Reading a nanobody interface with a Bifidobacterium DNA-binding protein

The starting design is a nanobody that sits against a largely basic face of its target, a DNA-binding protein from Bifidobacterium.

Target sequence: MATDMLPKYVRDISDRLDVLADTVRDVFDTIYVNEEEAMRFLGVGRDFFRRYYKPFCGLKQGNTMTYRKSELLARRERLRSELGGSRAVDSE

Starting nanobody: QVQLQESGGGLVQAGGSLRLSCAASGNISDIDFMGWYRQAPGKEREFVAGIYDDIIDYADSVKGRFTISRDNAKNTVYLQMNSLKPEDTAVYYCAAQNVDDDDRYWGQGTQVTVSS

Here is the predicted structure of the unmutated complex.
Amino acid sequence: MATDMLPKYVRDISDRLDVLADTVRDVFDTIYVNEEEAMRFLGVGRDFFRRYYKPFCGLKQGNTMTYRKSELLARRERLRSELGGSRAVDSE
Amino acid sequence: QVQLQESGGGLVQAGGSLRLSCAASGNISDIDFMGWYRQAPGKEREFVAGIYDDIIDYADSVKGRFTISRDNAKNTVYLQMNSLKPEDTAVYYCAAQNVDDDDRYWGQGTQVTVSS
């Protein structure tokens, strides 16, 4: 096996593992049945969850709000993008 | 026991603008979140924009084109939609919530149609 072929095999395997991981992630979109389970998944405290996630996420089912994993992750990404300057602090 | 009344939907050509309004009435003293969701035919309802306290969030698909604002004296939230695209076609729903509990309130929806 030529030396330049070995990096290609490693790259090909890595690419296939990435596709598999993405597929598994898509199949396992989880619904957290309350805010405590969503907080545990996100690794955040109650005040942080209620201020930055709960208003912008969630699906009402019966008398409780449930949280889809994909929506929590999308909000987390938007929140990370906002840290650099998406707040309107310049007007104050 | 919160009522939400949307207005401002309609038909507009691509590149055009619309302004949606949502007035809240009833037992509104506990409402601290107001925002907008939308649902296109055959798709799930998706978040568009929302205001909670001093925090504003926009879906990535509308950031830079849509602006949410709130008039607390009128208990009204607005969605200014600029540079509209056909993919923005949907029923737009106003949402309101007291984040201390799980009560989320919805308006009846207003149709926005963007023609090419």

Every structure and every effect on binding here is a computational prediction, not a measurement. Residues are numbered sequentially along each chain, not by an antibody scheme.

At the centre, binder Phe33, Phe47, Tyr52 and Ile55 gather around target Pro55 and Phe56. Salt bridges surround them. In CDR2, binder Asp53 and Asp54 pair with target Arg51, and binder Asp57 with target Arg75 and Arg78. In CDR3, binder Asp100, Asp102 and Asp103 pair with target Arg50, Lys54 and Lys60, respectively. Each variant is made from, and compared with, the best binder so far, called the parent sequence.

Asp53Ser + Tyr58Leu is predicted to be binding-neutral. Serine gives up the salt bridge to target Arg51, while binder Leu58 makes a backbone hydrogen bond to target Arg78, which the tyrosine only grazes. Either the bridge is dispensable or the changes offset each other. The parent sequence stays.

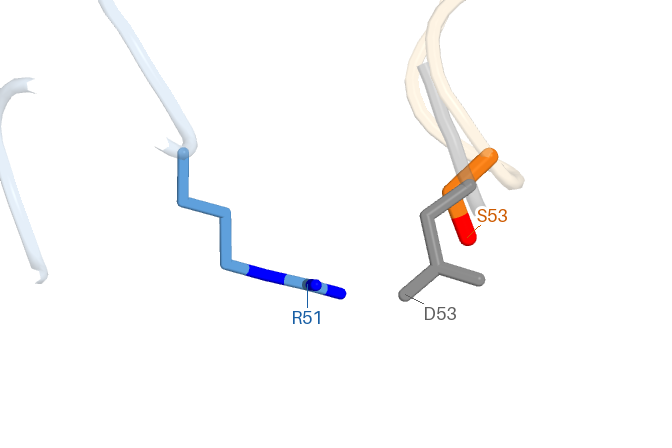
Asp53Ser is shown beside target Arg51, with the old side chain gray, the new one orange and the target blue. Each close-up shows one of several predicted models, with close polar atoms joined by dashes; the text follows the consensus of the predictions, so the two can differ.

It seems from the modelling that Tyr52Ile + Asp102Met, placed in the parent sequence, is highly unfavorable to binding. No reliable pose emerges. In the parent, binder Tyr52 lies against target Arg51, Pro55 and Phe56, and binder Asp102 pairs with target Lys54. Losing the aromatic ring, the charge or both could be responsible, and neither substitution is kept.

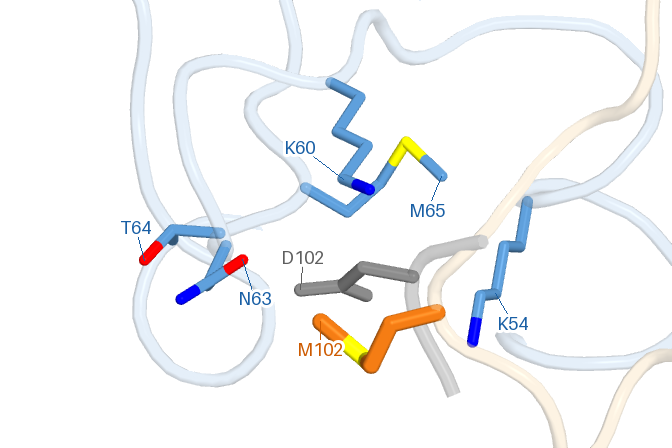
Asp102Met is shown with target Lys54, Lys60, Thr64 and Met65.

For the Gly50Arg + Asp57Asn variant, we'd expect binding to be far weaker than the parent's. It cannot be placed with confidence and is dropped. Binder Gly50 lightly touches target Phe56, so arginine may crowd the hydrophobic centre. Asparagine also lacks the charge that pairs with target Arg75 and Arg78.

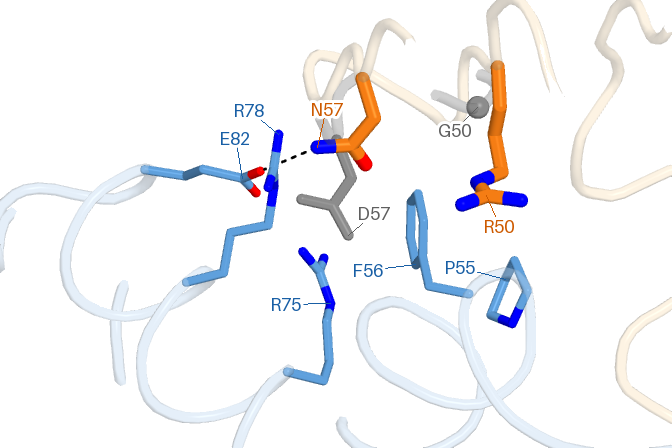
Gly50Arg and Asp57Asn are shown with target Pro55, Phe56, Arg75 and Arg78.

The predicted binding outcome for Tyr52Leu + Asp53Glu, compared with the parent sequence, is a gain. Leucine retains only the packing against target Arg51, and glutamate preserves the salt bridge to it. Binder Asp54 loses its own bridge, but new hydrogen bonds link binder Tyr37 to the target backbone and binder Glu44 to target Tyr32. The benefit may come from this wider adjustment. Both substitutions enter the parent sequence.

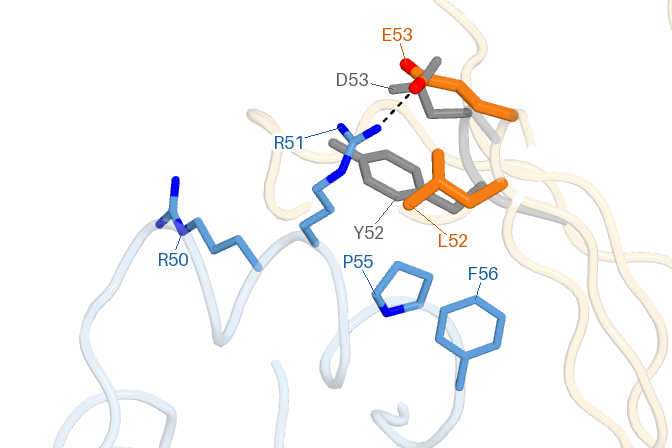
Tyr52Leu and Asp53Glu are shown with target Arg50, Arg51, Pro55 and Phe56.

Ile55Val + Arg104Gln is a computed gain for binding. Valine keeps contact with target Tyr52 and Phe56 and adds target Arg51. Where the arginine hydrogen-bonds to the backbone of target Lys54 and Gly58, glutamine bonds to that of target Gly58 and Lys60 and rests against target Met65. Removing a positive charge near lysines plausibly helps, though neither substitution is isolated. Binder Asp54 regains its bridge, while the hydrogen bonds from binder Tyr37 and Glu44 disappear. This variant becomes the parent.

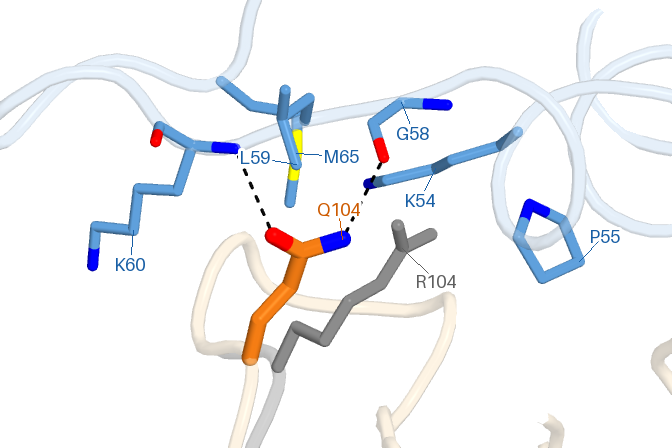
Arg104Gln is shown with target Lys54, Gly58, Lys60 and Met65.

In the parent sequence, Glu53Arg + Asp102Ala seems strongly unfavorable to predicted binding. The complex has no dependable arrangement, and the pair is discarded. Arginine puts a positive charge where glutamate pairs with target Arg51, and alanine cannot bridge to target Lys54. Charge complementarity probably suffers in both loops at once.

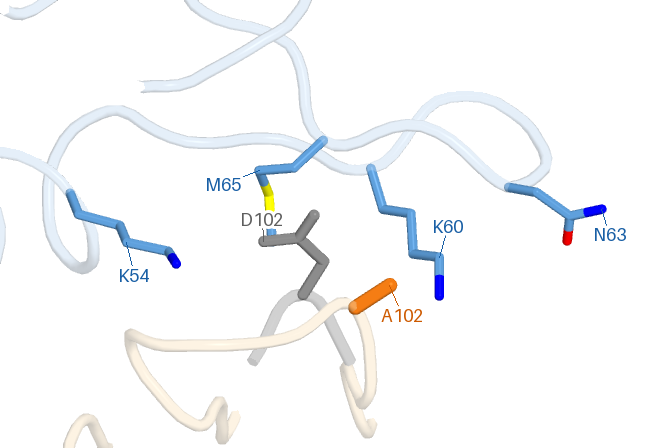
Asp102Ala, laid onto the parent's pose, is shown with target Lys54, Lys60 and Met65.

For Glu53Asp + Tyr58Glu, we'd expect binding on par with the parent's. The shorter acid still reaches target Arg51, suggesting that either length serves. Binder position 58 loses its backbone hydrogen bond to target Arg78 and now only brushes it. The parent is unchanged.

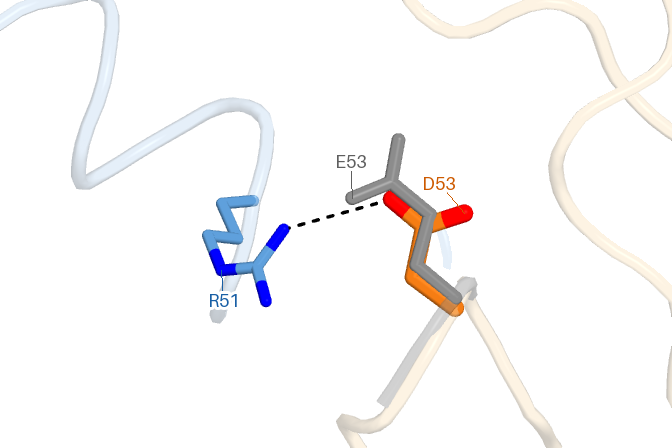
Glu53Asp is shown beside target Arg51.

The modelled binding outcome for Gly50Tyr + Glu53Gly, relative to the parent, is a large loss. The nanobody adopts a different pose, with its Tyr50 against target Arg80 and its Gly53 making no lasting contact. A ring probably cannot fit where glycine approaches target Phe56, although the lost bridge to target Arg51 may contribute. Neither substitution is kept.

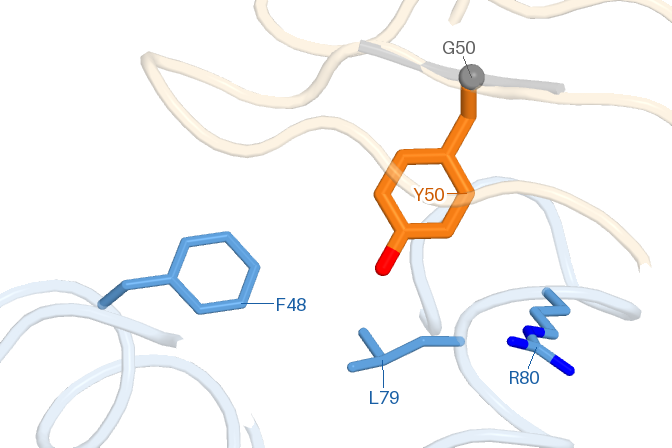
Gly50Tyr is shown with target Phe48, Leu79 and Arg80, with the parent laid onto the variant's pose.

Gly50Leu + Val99Gly is predicted to be a large loss for binding. No convincing pose is found, and the parent stands. Leucine adds bulk near target Phe56, while glycine removes the side chain that lies against target Arg50 and Pro55 and may loosen CDR3. Either could disrupt the fit.

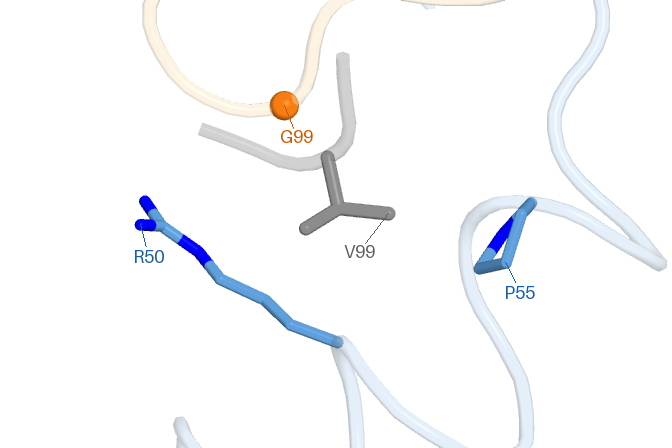
Val99Gly, laid onto the parent's pose, is shown with target Arg50 and Pro55.

It seems that Phe33Ser + Asp57Pro is inconsequential for computed binding. Serine keeps contact with target Pro55 but loses target Phe56. Proline still sits against target Phe56 and Arg75, without the salt bridges to target Arg75 and Arg78. Those bridges therefore look dispensable here, though a new backbone hydrogen bond from binder Val99 to target Arg50 may compensate. The pair is not carried forward.

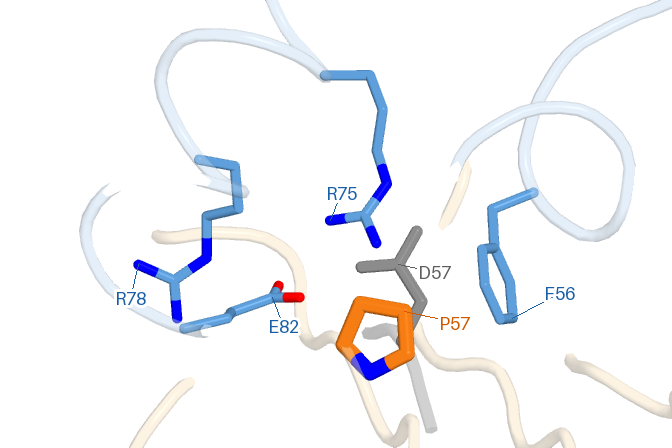
Asp57Pro is shown with target Phe56, Arg75, Arg78 and Glu82.

For the Tyr58Phe + Asp102Gly variant, we'd expect weaker binding than the parent's. Phenylalanine preserves the backbone hydrogen bond to target Arg78. Glycine, however, gives up the salt bridge to target Lys54, the backbone hydrogen bond to target Lys60 and the packing against target Met65, leaving only glancing contacts. That makes Asp102Gly the likelier cause. The parent is retained.

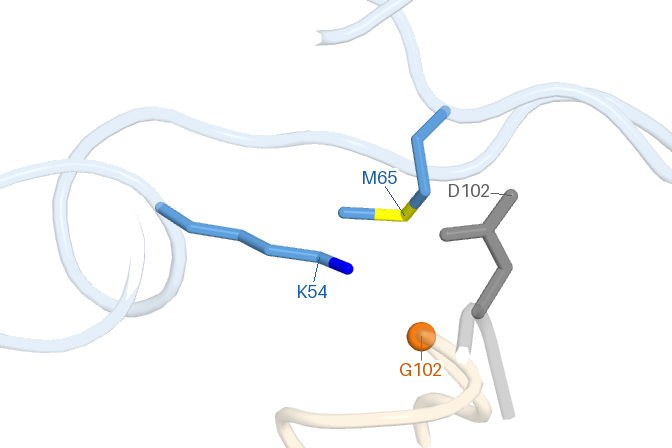
Asp102Gly is shown with target Lys54 and Met65.

The predicted binding outcome for Gly50Glu + Ile51Asp, set against the parent, is a large loss. The variant finds no reliable placement and is dropped. Both original residues skim target Phe56, and acids would be costly to bury beside that ring. A basic target does not necessarily welcome negative charge everywhere.

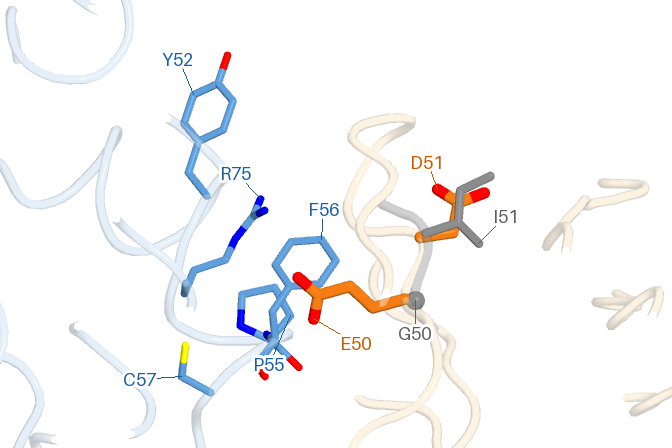
Gly50Glu and Ile51Asp, laid onto the parent's pose, are shown with target Tyr52, Pro55, Phe56 and Arg75.

Ile51Leu + Asp57Thr is a large computed loss for binding. No trustworthy pose results, and neither substitution is kept. The contacts do not explain this well: binder Ile51 hardly meets the target, and the variant with proline at binder position 57 tolerates losing the same salt bridges. An effect on the shape of CDR2 is one possibility.

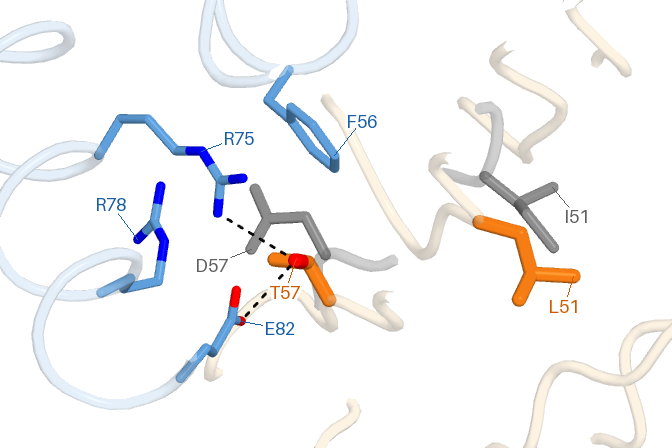
Ile51Leu and Asp57Thr are shown with target Phe56, Arg75, Arg78 and Glu82.

Placed in the parent sequence, Gly50Tyr + Asp103Thr appears very unfavorable to modelled binding. The pose changes, binder Tyr50 again lands on target Arg80, and threonine has no stable contact to replace the bridge to target Lys60. Seeing this displacement with different partner substitutions points toward the tyrosine. The parent stays.

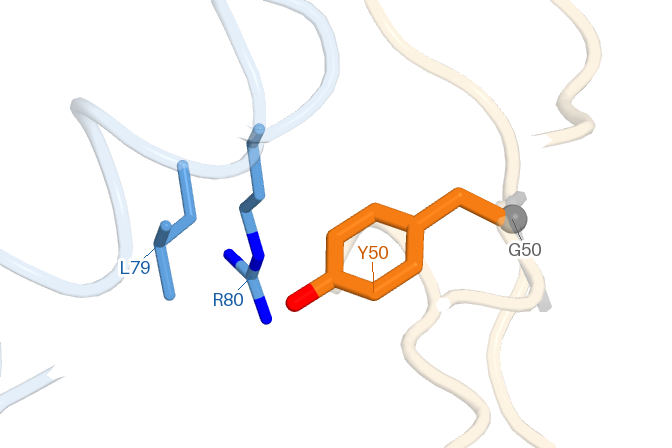
Gly50Tyr is shown with target Leu79 and Arg80, with the parent laid onto the variant's pose.

For Asp102Trp + Gln104His, we'd expect binding to be much weaker than the parent's. The variant cannot be positioned reliably and is set aside. Tryptophan replaces the small acid paired with target Lys54 with a large neutral ring, and histidine may not reproduce glutamine's hydrogen bonds to the backbone of target Gly58 and Lys60.

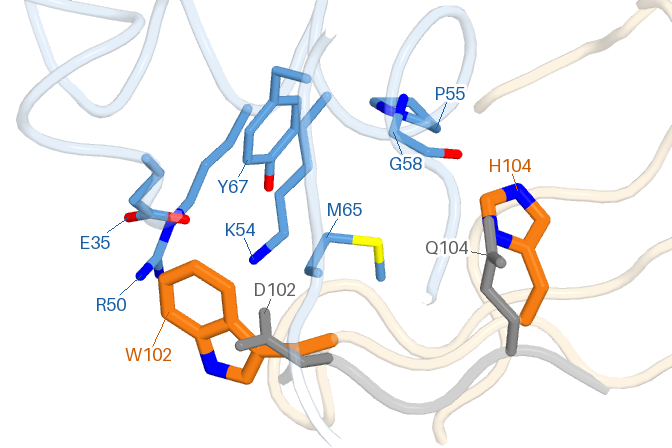
Asp102Trp and Gln104His are shown with target Glu35, Lys54, Gly58 and Met65.

The computed binding outcome for Ile56Leu + Tyr58Phe, compared with the parent, is a wash. Binder position 56 stays marginal to the interface, and phenylalanine keeps the backbone hydrogen bond to target Arg78. This tolerance supports the inference that Asp102Gly causes the loss in the other Tyr58Phe variant. The parent is unchanged.

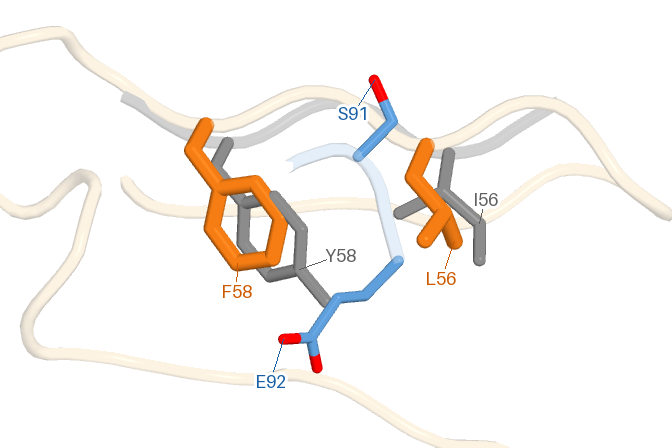
Ile56Leu and Tyr58Phe are shown with target Ser91 and Glu92.

Leu52Tyr + Gln97Leu is a predicted gain for binding. The restored tyrosine covers target Pro55 and Phe56 as well as Arg51. Binder Leu97, like the glutamine, only grazes target Lys54, Pro55 and Met65. Binder Val99 gains packing against target Lys54, while the losses include binder Asp103's bridge to target Lys60. Broader aromatic contact may help, but an earlier gain accompanies removal of this same tyrosine, so context or Leu97 may matter too. Both substitutions are kept.

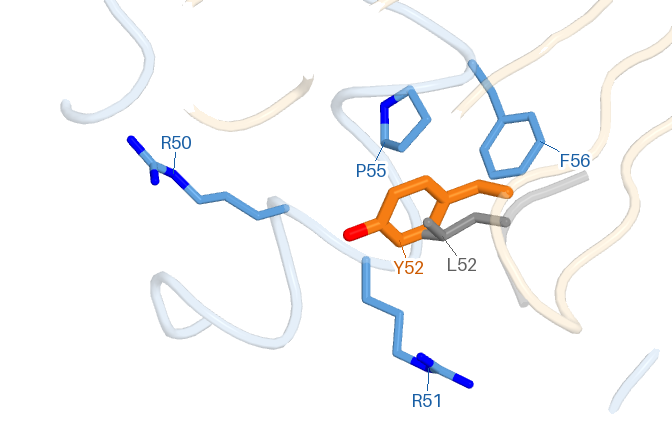
Leu52Tyr is shown with target Arg50, Arg51, Pro55 and Phe56.

The best design overall carries Asp53Glu + Ile55Val + Gln97Leu + Arg104Gln. It is predicted to bind far better than the starting design, with moderate confidence in the modelled interface.

Final nanobody: QVQLQESGGGLVQAGGSLRLSCAASGNISDIDFMGWYRQAPGKEREFVAGIYEDVIDYADSVKGRFTISRDNAKNTVYLQMNSLKPEDTAVYYCAALNVDDDDQYWGQGTQVTVSS

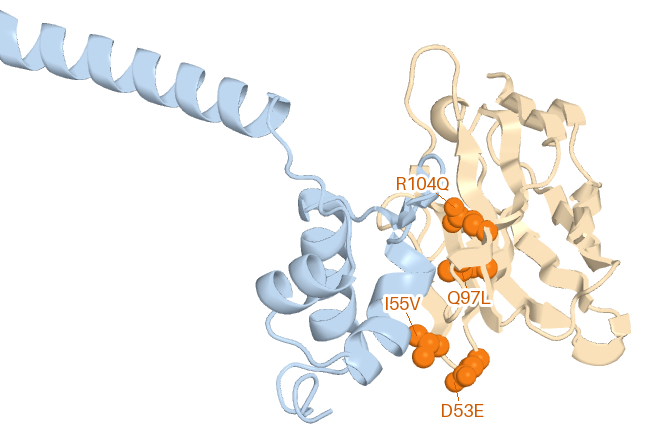
The whole final complex is shown with the target pale blue, the binder pale orange and the side chains that differ from the start as orange spheres.

The predictions favor a binder that covers target Pro55 and Phe56 with nonpolar side chains and meets the surrounding basic residues with acids. Binder Phe33, Phe47, Tyr52, Val55 and Val99 supply the cover, although the rings at 33 and 52 are not indispensable. Among the acids, binder Asp102, facing target Lys54, has the strongest support, since every variant replacing it fares worse. Binder Glu53, Asp54 and Asp100 meet target Arg51 and Arg50, and neutral binder Gln104 hydrogen-bonds to the target backbone at Gly58 and Lys60. Binder positions 53, 56 and 58 show some latitude, while 57 works as aspartate or, in one pairing, proline.

The predictions also favor keeping binder Gly50 and Ile51, and avoiding bulk or charge there beside target Phe56. A positive charge facing target Arg51 looks risky as well. Because every variant changes two residues together, these preferences remain inferences from the overall pattern.